# A minibinder against a CheY-like protein from Catenuloplanes

The target was a CheY-like chemotaxis protein from Catenuloplanes, or possibly one domain of it. Its site comprised two helical stretches and the adjoining loops.

Target sequence: MATIVIADDDPDAADLVAYAFEGAGHSVRTVLDGASALRLITQLQPDIAVLDQNMPRMTGSEVASAVRAHSPVLTTRILMITGRSERTMTAPVDRFLSKPVTPRQLTLVVADMLQDPAPGGTAADSPRKEHDDDVR

Starting design, a 77-residue minibinder: MDIVEEFREVFKGFPIDVEEMAEIIKEFDDEMREYLAFVLRFIREKKLSPERIKRLIRFLIRELPAFRRKKEEEEEQ

The two are predicted to dock like this:
Amino acid sequence: MATIVIADDDPDAADLVAYAFEGAGHSVRTVLDGASALRLITQLQPDIAVLDQNMPRMTGSEVASAVRAHSPVLTTRILMITGRSERTMTAPVDRFLSKPVTPRQLTLVVADMLQDPAPGGTAADSPRKEHDDDVR
Amino acid sequence: MDIVEEFREVFKGFPIDVEEMAEIIKEFDDEMREYLAFVLRFIREKKLSPERIKRLIRFLIRELPAFRRKKEEEEEQ
């Protein structure tokens, strides 16, 4: 069981993702914008933050950067969910997933993240661990 | 029966063209069918209000490529 913060500006999407993680036995909190996400992550210090990249005012990338900069004691692992246009981006996150994302993919990736010890804060480049062949 | 019958059961009485949506669902691959089944289960288990179900339908149309393409074609008419 882990504590997960979900940030997605679509409340129905956030609830659906929360339902998937709750079904896997996790404790879930949701927020609907990046500023609220940063505040809650800092305050709650969850095990996982699941960030949608496309949020108004403050993107998932900006939240991830702020988490890394705002508190050196925050060891929250970050899963970024990106769209097709962001497949080459880099951000200080532990994992990326490309949309569309199924509930199965979400729960499996998070379970894997929880089993691996996080590296010492190294920014993730588009990792080679999983093939993300989004050629068009 | 199958995912199409489950869809009809959840959305009967809604102001949507259930038969048109059923035709789109028949073209789903296994992953999309599994995702739809998960969403229908969410609707039933949480007993979502009709207003939330309508918003979730719009979300599904946006996220599922087959629904999205069909929706875009109809809006262009």
């Amino acid at each position: 069981m882990a504590t997960i913060v979900i940030a997605d500006d679509d409340p129905d999407a956030a609830d659906l993702v929360a339902y998937a993680f709750e079904g896997a036995g996790h404790s879930v909190r949701t927020v609907l914008d990046g500023a609220s996400a940063l505040r809650l992550i800092t305050q709650l210090q969850p095990d996982i933050a699941v960030l949608d990249q496309n949020m108004p005012r403050m993107t998932g990338s900006e939240v991830a950067s702020a988490v890394r900069a705002h508190s050196p004691v925050l060891t929250t692992r970050i899963l970024m969910i990106t769209g097709r246009s962001e497949r080459t981006m880099t951000a200080p996150v532990d994992r990326f997933l490309s949309k569309p994302v199924t509930p199965r993919q979400l729960t499996l990736v998070v379970a894997d993240m929880l089993q691996d010890p996080a590296p010492g804060g190294t920014a993730a480049d588009s990792p080679r661990k999983e093939h993300d062949d989004d050629v068009r | 029966m199958d995912i199409v019958e489950e869809f009809r059961e959840v959305f009967k009485g809604f102001p949507i063209d259930v038969e048109e949506m059923a035709e789109i669902i028949k073209e789903f691959d296994d992953e999309m069918r599994e995702y739809l089944a998960f969403v229908l289960r969410f609707i039933r288990e949480k007993k979502l209000s009709p207003e939330r179900i309508k918003r979730l339908i719009r979300f599904l149309i946006r996220e599922l490529p087959a629904f999205r393409r069909k929706k875009e074609e109809e809006e262009e008419q």

One target helix presented the acidic D12 and D15 beside the largely nonpolar L16, Y19 and A20. Nearby, a loop carrying P100 to T102 led into helical P103 and R104. The binder faced this surface with its third and fourth helices.

All structures and binding outcomes described here were computed, and none was measured. Each variant was made from, and compared with, the best design so far, termed the working design.

## 1. R52W

R52W produced a large predicted loss. In helix 4 of the binder, arginine had formed a salt bridge with target D15. Tryptophan is bulky and uncharged, which may explain why the variant could not be placed reliably on the target.

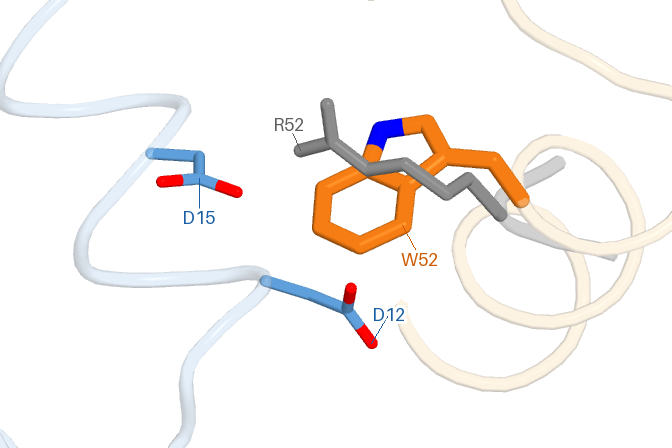
R52W beside target D12 and D15, with the old side chain in gray, the new one in orange and target residues in blue. Throughout, dashed lines are the polar contacts of just the one model drawn; the text goes by what most predictions agree on, which may be fewer bonds.

## 2. F38H, R52K and E73R

Together, F38H, R52K and E73R came out ahead in the prediction and entered the working design. In helix 3, H38 kept the phenylalanine's contacts with target L16, Y19, A20 and P103, while its polar ring added a hydrogen bond to the L16 backbone. K52 paired with target D12 as well as D15, and binder L56 settled against target D12 and L16. Position 73 made no lasting contact. The new polar interactions plausibly helped, although no mutation was tested alone.

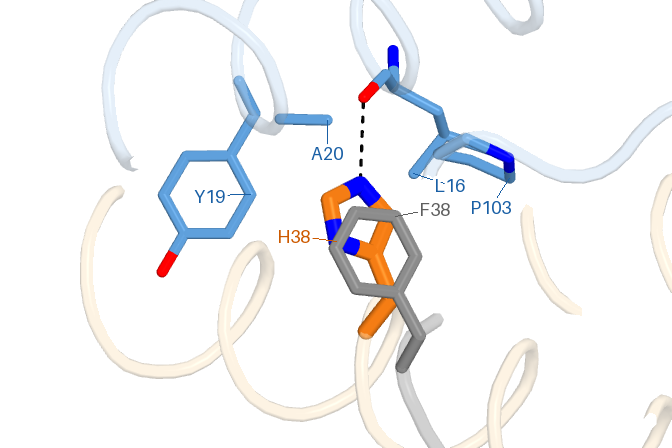
F38H among target L16, Y19, A20 and P103.

## 3. R41N, I53R and I57L

The combination of R41N, I53R and I57L gave a predicted gain and was carried forward. Like the arginine before it, N41 in helix 3 lay against target Y19 and made a backbone hydrogen bond with it. Positions 53 and 57 in helix 4 had no persistent target contact. Elsewhere, binder E34 gained a hydrogen bond to the backbone of target R104, but the mutated residues' own contacts did not explain the gain.

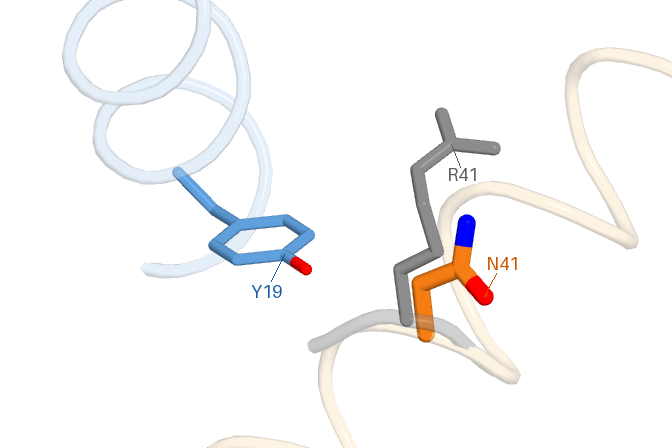
R41N next to target Y19.

## 4. Y35V, H38F and A66P

Y35V, H38F and A66P left the prediction essentially unchanged and were not kept. V35 rested on target T102, whereas the tyrosine had only grazed the site. F38 preserved the packing but gave up the hydrogen bond to target L16, and P66 lost the alanine's contact with target P100. Opposing effects may have cancelled.

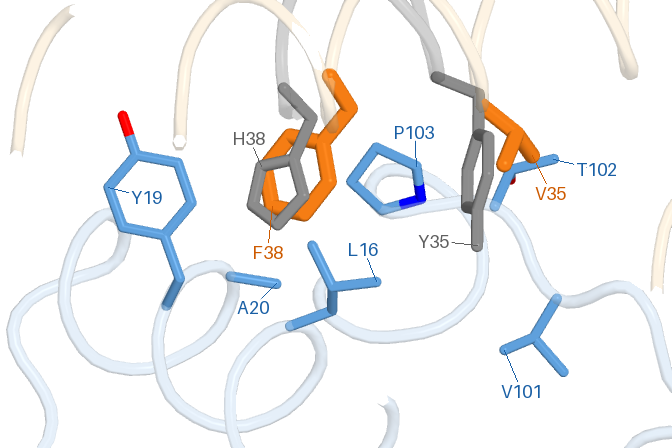
H38F and Y35V with target L16, Y19, A20 and V101 to P103.

## 5. E45D

With E45D, the prediction stayed about level, and the working design retained glutamate. Either acid in helix 3 touched target Y19 and hydrogen-bonded to it, suggesting that this interaction tolerated a shorter side chain.

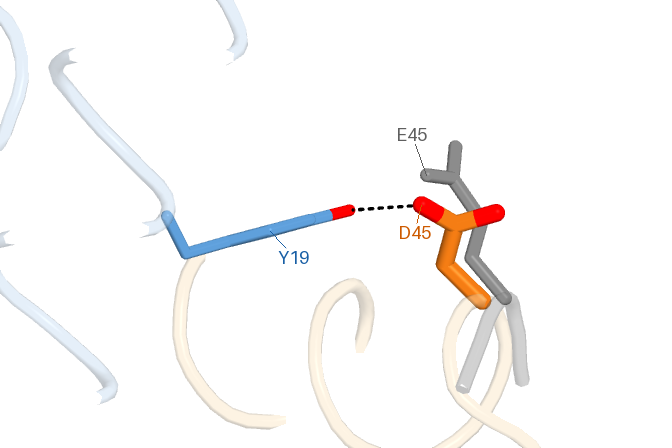
E45D alongside target Y19.

## 6. F67M

F67M was about as likely to bind as the working design, by the model, and was not adopted. Methionine lay against target P100 and T102 as phenylalanine had, so this helix 4 position apparently did not require a ring.

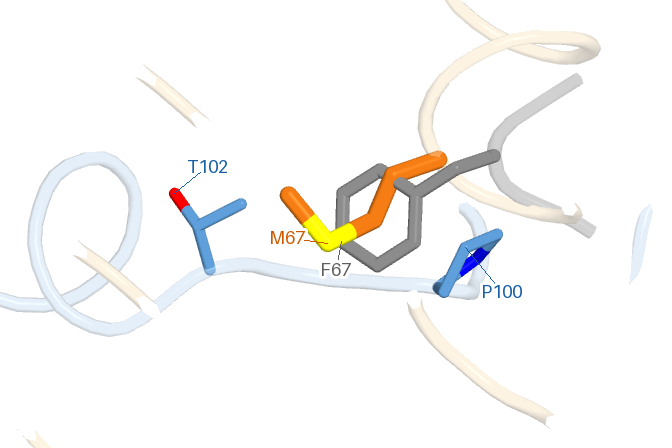
F67M near target P100 and T102.

## 7. F42I

The F42I variant came out behind in the prediction. From helix 3, phenylalanine had spanned target D15, L16 and Y19, but isoleucine reached only Y19. Binder H38 also lost its packing against L16 and Y19. The smaller, branched side chain probably covered too little of the target helix.

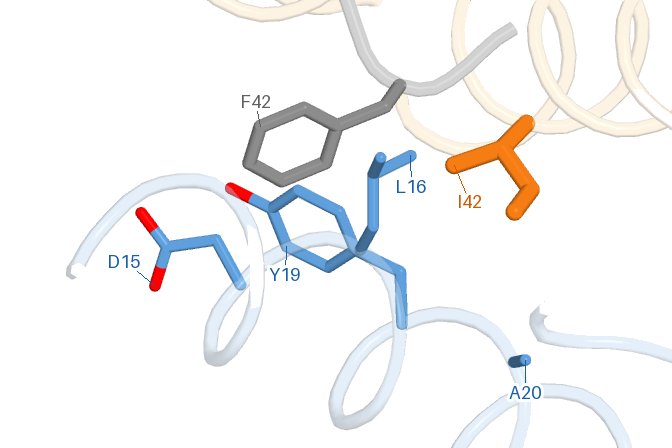
F42I with target D15, L16, Y19 and A20.

## 8. R55V

A large predicted loss followed R55V. The helix 4 arginine had both lain against target D12 and formed a salt bridge with it, while the short, neutral valine scarcely reached it. As a single mutation, this pointed to the value of a long, positive side chain here.

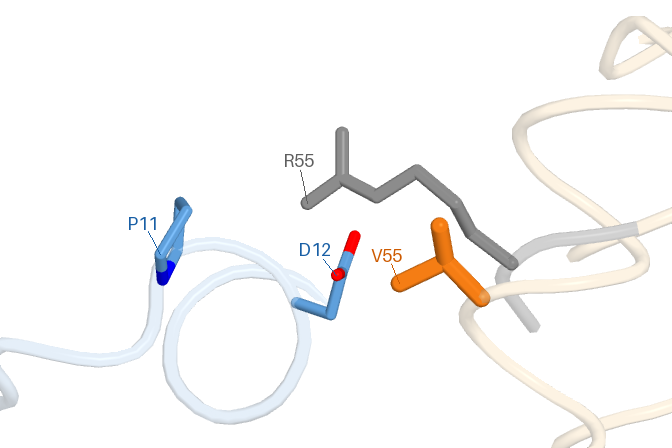
R55V beside target P11 and D12.

## 9. E31Q, V39L and E63R

E31Q, V39L and E63R made the design far less likely to bind, by the model. Binder E31 had touched target T102, and V39 had touched target L16, while E63 had no stable partner. No dependable complex emerged. The larger leucine might have crowded L16, but the cause could not be isolated.

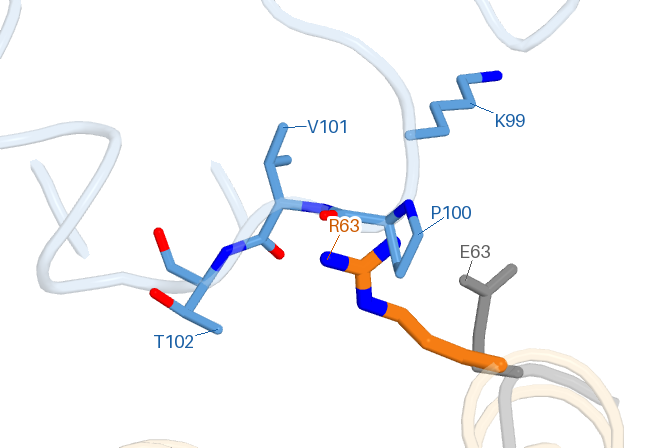
E63R, overlaid on the earlier design's pose, near target K99 to T102.

## 10. Y35V

On its own, Y35V yielded a predicted gain and joined the working design. The helix 3 tyrosine had merely brushed target L16, V101 and P103, whereas the compact valine sat against T102, apparently a better fit. Binder K46 also regained contact with target Y19. By inference, H38F, A66P or both had offset this benefit in variant 4.

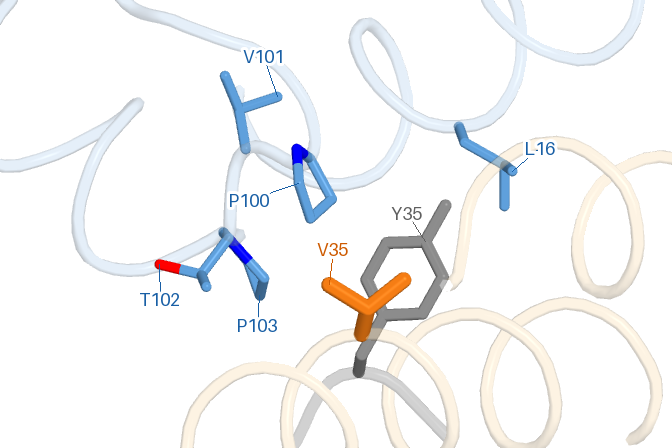
Y35V with target L16 and P100 to P103.

## 11. E34Q, F42Q and E63D

The variant bearing E34Q, F42Q and E63D fell far behind in the prediction, and its position on the target was uncertain. Binder E34 had engaged target T102, P103 and R104, whereas E63 had only skimmed K99 and P100. Replacing the F42 ring over target L16 and Y19 with a polar amide was one likely cost, and neutralizing E34 near the positive R104 may have been another.

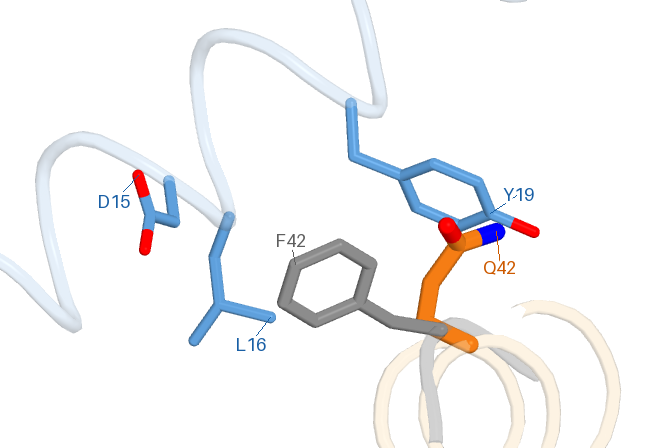
F42Q, superimposed on the earlier design's pose, with target D15, L16 and Y19.

## 12. L56R

L56R resulted in a predicted loss. The helix 4 leucine had contacted target D12 and L16. Arginine formed salt bridges with D12 and D15 but left L16, and binder K52 lost its bridges to the same two acids. The new charge thus seemed to displace an existing one at the expense of hydrophobic contact.

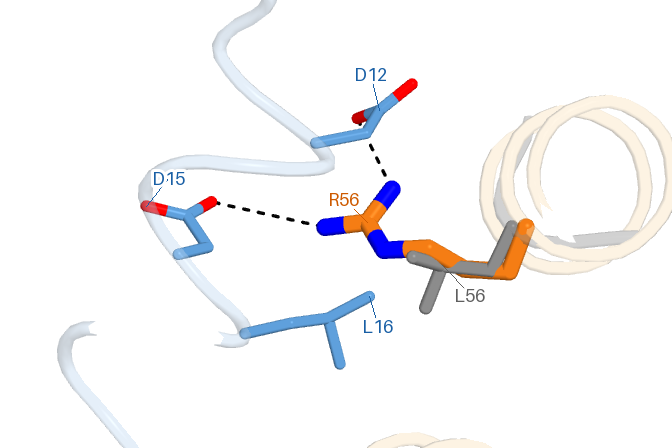
L56R among target D12, D15 and L16.

## 13. E31R, F42L and L64F

By the model, E31R, F42L and L64F together made binding less likely. R31 kept contact with target T102 and added a hydrogen bond to the P100 backbone, while F64 lost the leucine's contact with P100. L42 still touched target L16 and Y19 but no longer D15. This reduced coverage recalled F42I, although any of the three mutations could have contributed.

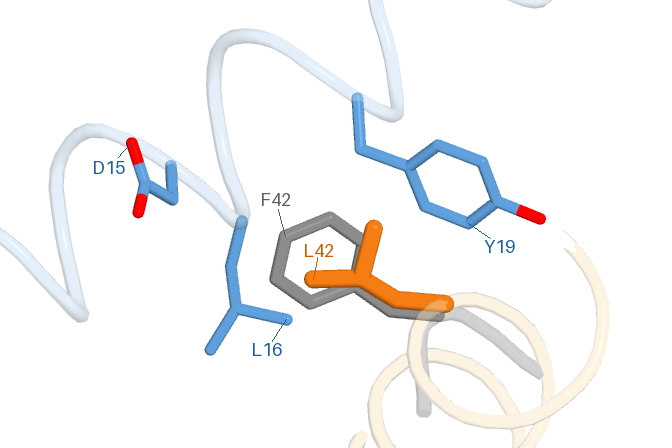
F42L beside target D15, L16 and Y19.

## 14. L56F

L56F finished behind the working design in the prediction. Phenylalanine touched target D12 and L16 as leucine had, yet binder K52 again lost its salt bridges to target D12 and D15. Both larger residues tried at position 56 may therefore have interfered with the neighboring lysine.

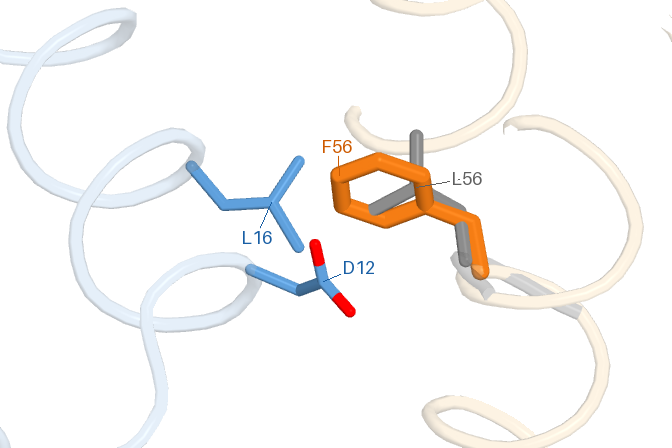
L56F next to target D12 and L16.

## 15. E31K, E34S and F59E

Combining E31K, E34S and F59E brought a large predicted loss, with no reliable bound arrangement. F59 in helix 4 had covered target A13 and L16, a nonpolar patch poorly suited to glutamate. The other mutations reversed a charge beside target T102 and shortened a side chain that had reached T102 to R104. Their separate effects remained unresolved.

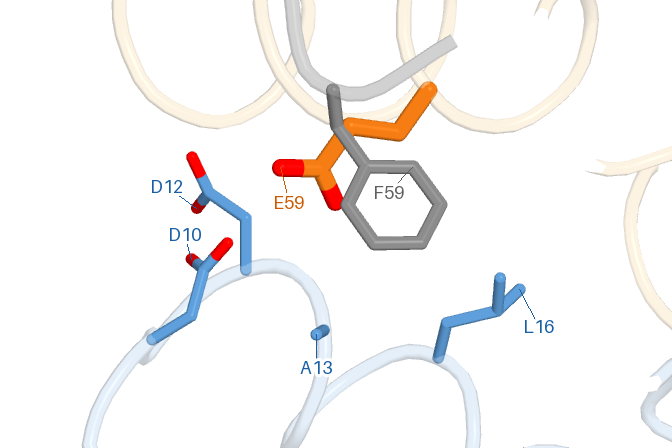
F59E with target D10, D12, A13 and L16.

## 16. K52R, R55F and F59L

With K52R, R55F and F59L, the design came out behind in the prediction. R52 maintained the salt bridges to target D12 and D15. However, F55 lost the arginine's bridge and hardly met D12, and L59 kept target A13 but lost L16. These two mutations were the likelier causes, the former in keeping with R55V.

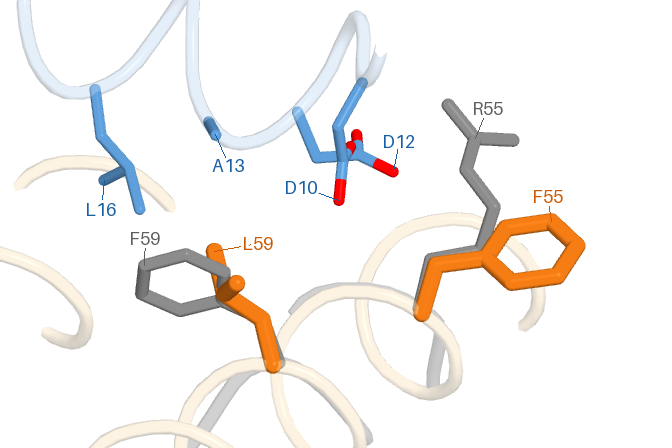
F59L and R55F near target D10, D12, A13 and L16.

## 17. E31H, E34F and E63D

E31H, E34F and E63D left the variant much less likely to bind, by the model. It could not be positioned with confidence, so the fate of the contacts with target T102 to R104 was unknown. Every variant replacing binder E34 had fared very poorly, suggesting that glutamate suited this spot, but each also carried other mutations.

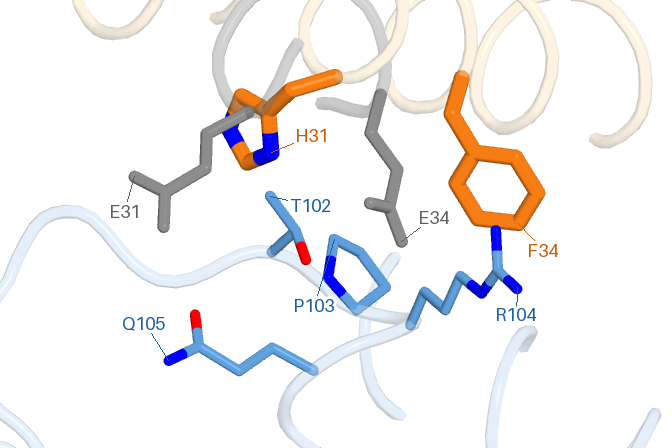
E34F and E31H with target T102 to Q105.

## 18. E63Q

E63Q gave a predicted gain and was retained. The helix 4 glutamate had only brushed target K99 and P100, and glutamine made no sustained contact, so the benefit was probably indirect. Binder A66 and F67 returned to target P100 and F59 reached target D10, perhaps because removing the charge let helix 4 settle differently.

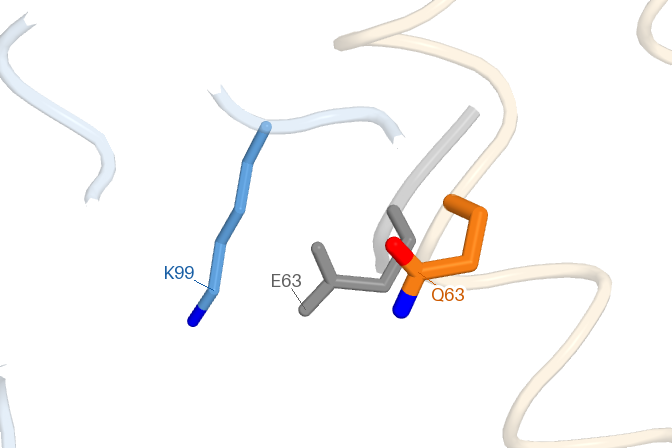
E63Q near target K99.

## The final design and the target's preferences

Variant 18 was the best design overall and came out far ahead of the start, with a confidently predicted interface. It carried Y35V, F38H, R41N, R52K, I53R, I57L, E63Q and E73R.

Final sequence: MDIVEEFREVFKGFPIDVEEMAEIIKEFDDEMREVLAHVLNFIREKKLSPEKRKRLLRFLIRQLPAFRRKKEREEEQ

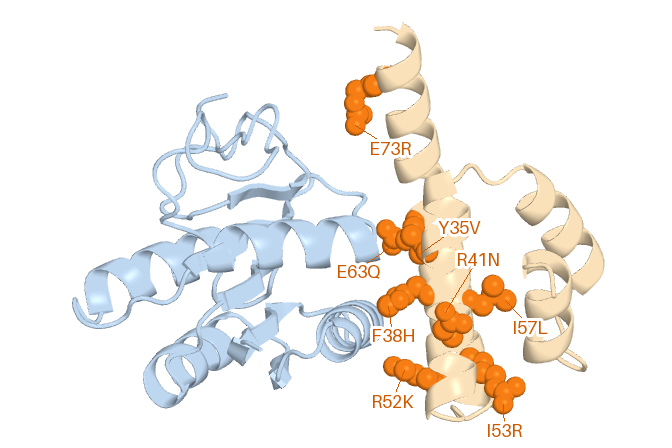
The final complex, with the target in pale blue, the binder in pale orange and side chains that differ from the start as orange spheres.

The predictions favored a closely fitted, mostly hydrophobic center over target L16 and Y19. On the binder, this meant aromatic rings at 42 and 59, modest aliphatic side chains at 39 and 56, and a histidine at 38 that could both pack and hydrogen-bond. Either acid served at 45. Long, positive side chains at 52 and 55 complemented the target's D12 and D15 patch, and binder R62 paired with target D10. Along target P100 to R104, the preferred binder had glutamate at 34, a small valine at 35 and a nonpolar residue at 67, with neutral glutamine nearby at 63.

The changes to avoid, by the model, were shrinking binder F42, enlarging L56 and replacing the positive charge at 52 or 55 with a hydrophobic group. Replacing E34 or F59 also appeared unfavorable, although that evidence came only from combined mutations.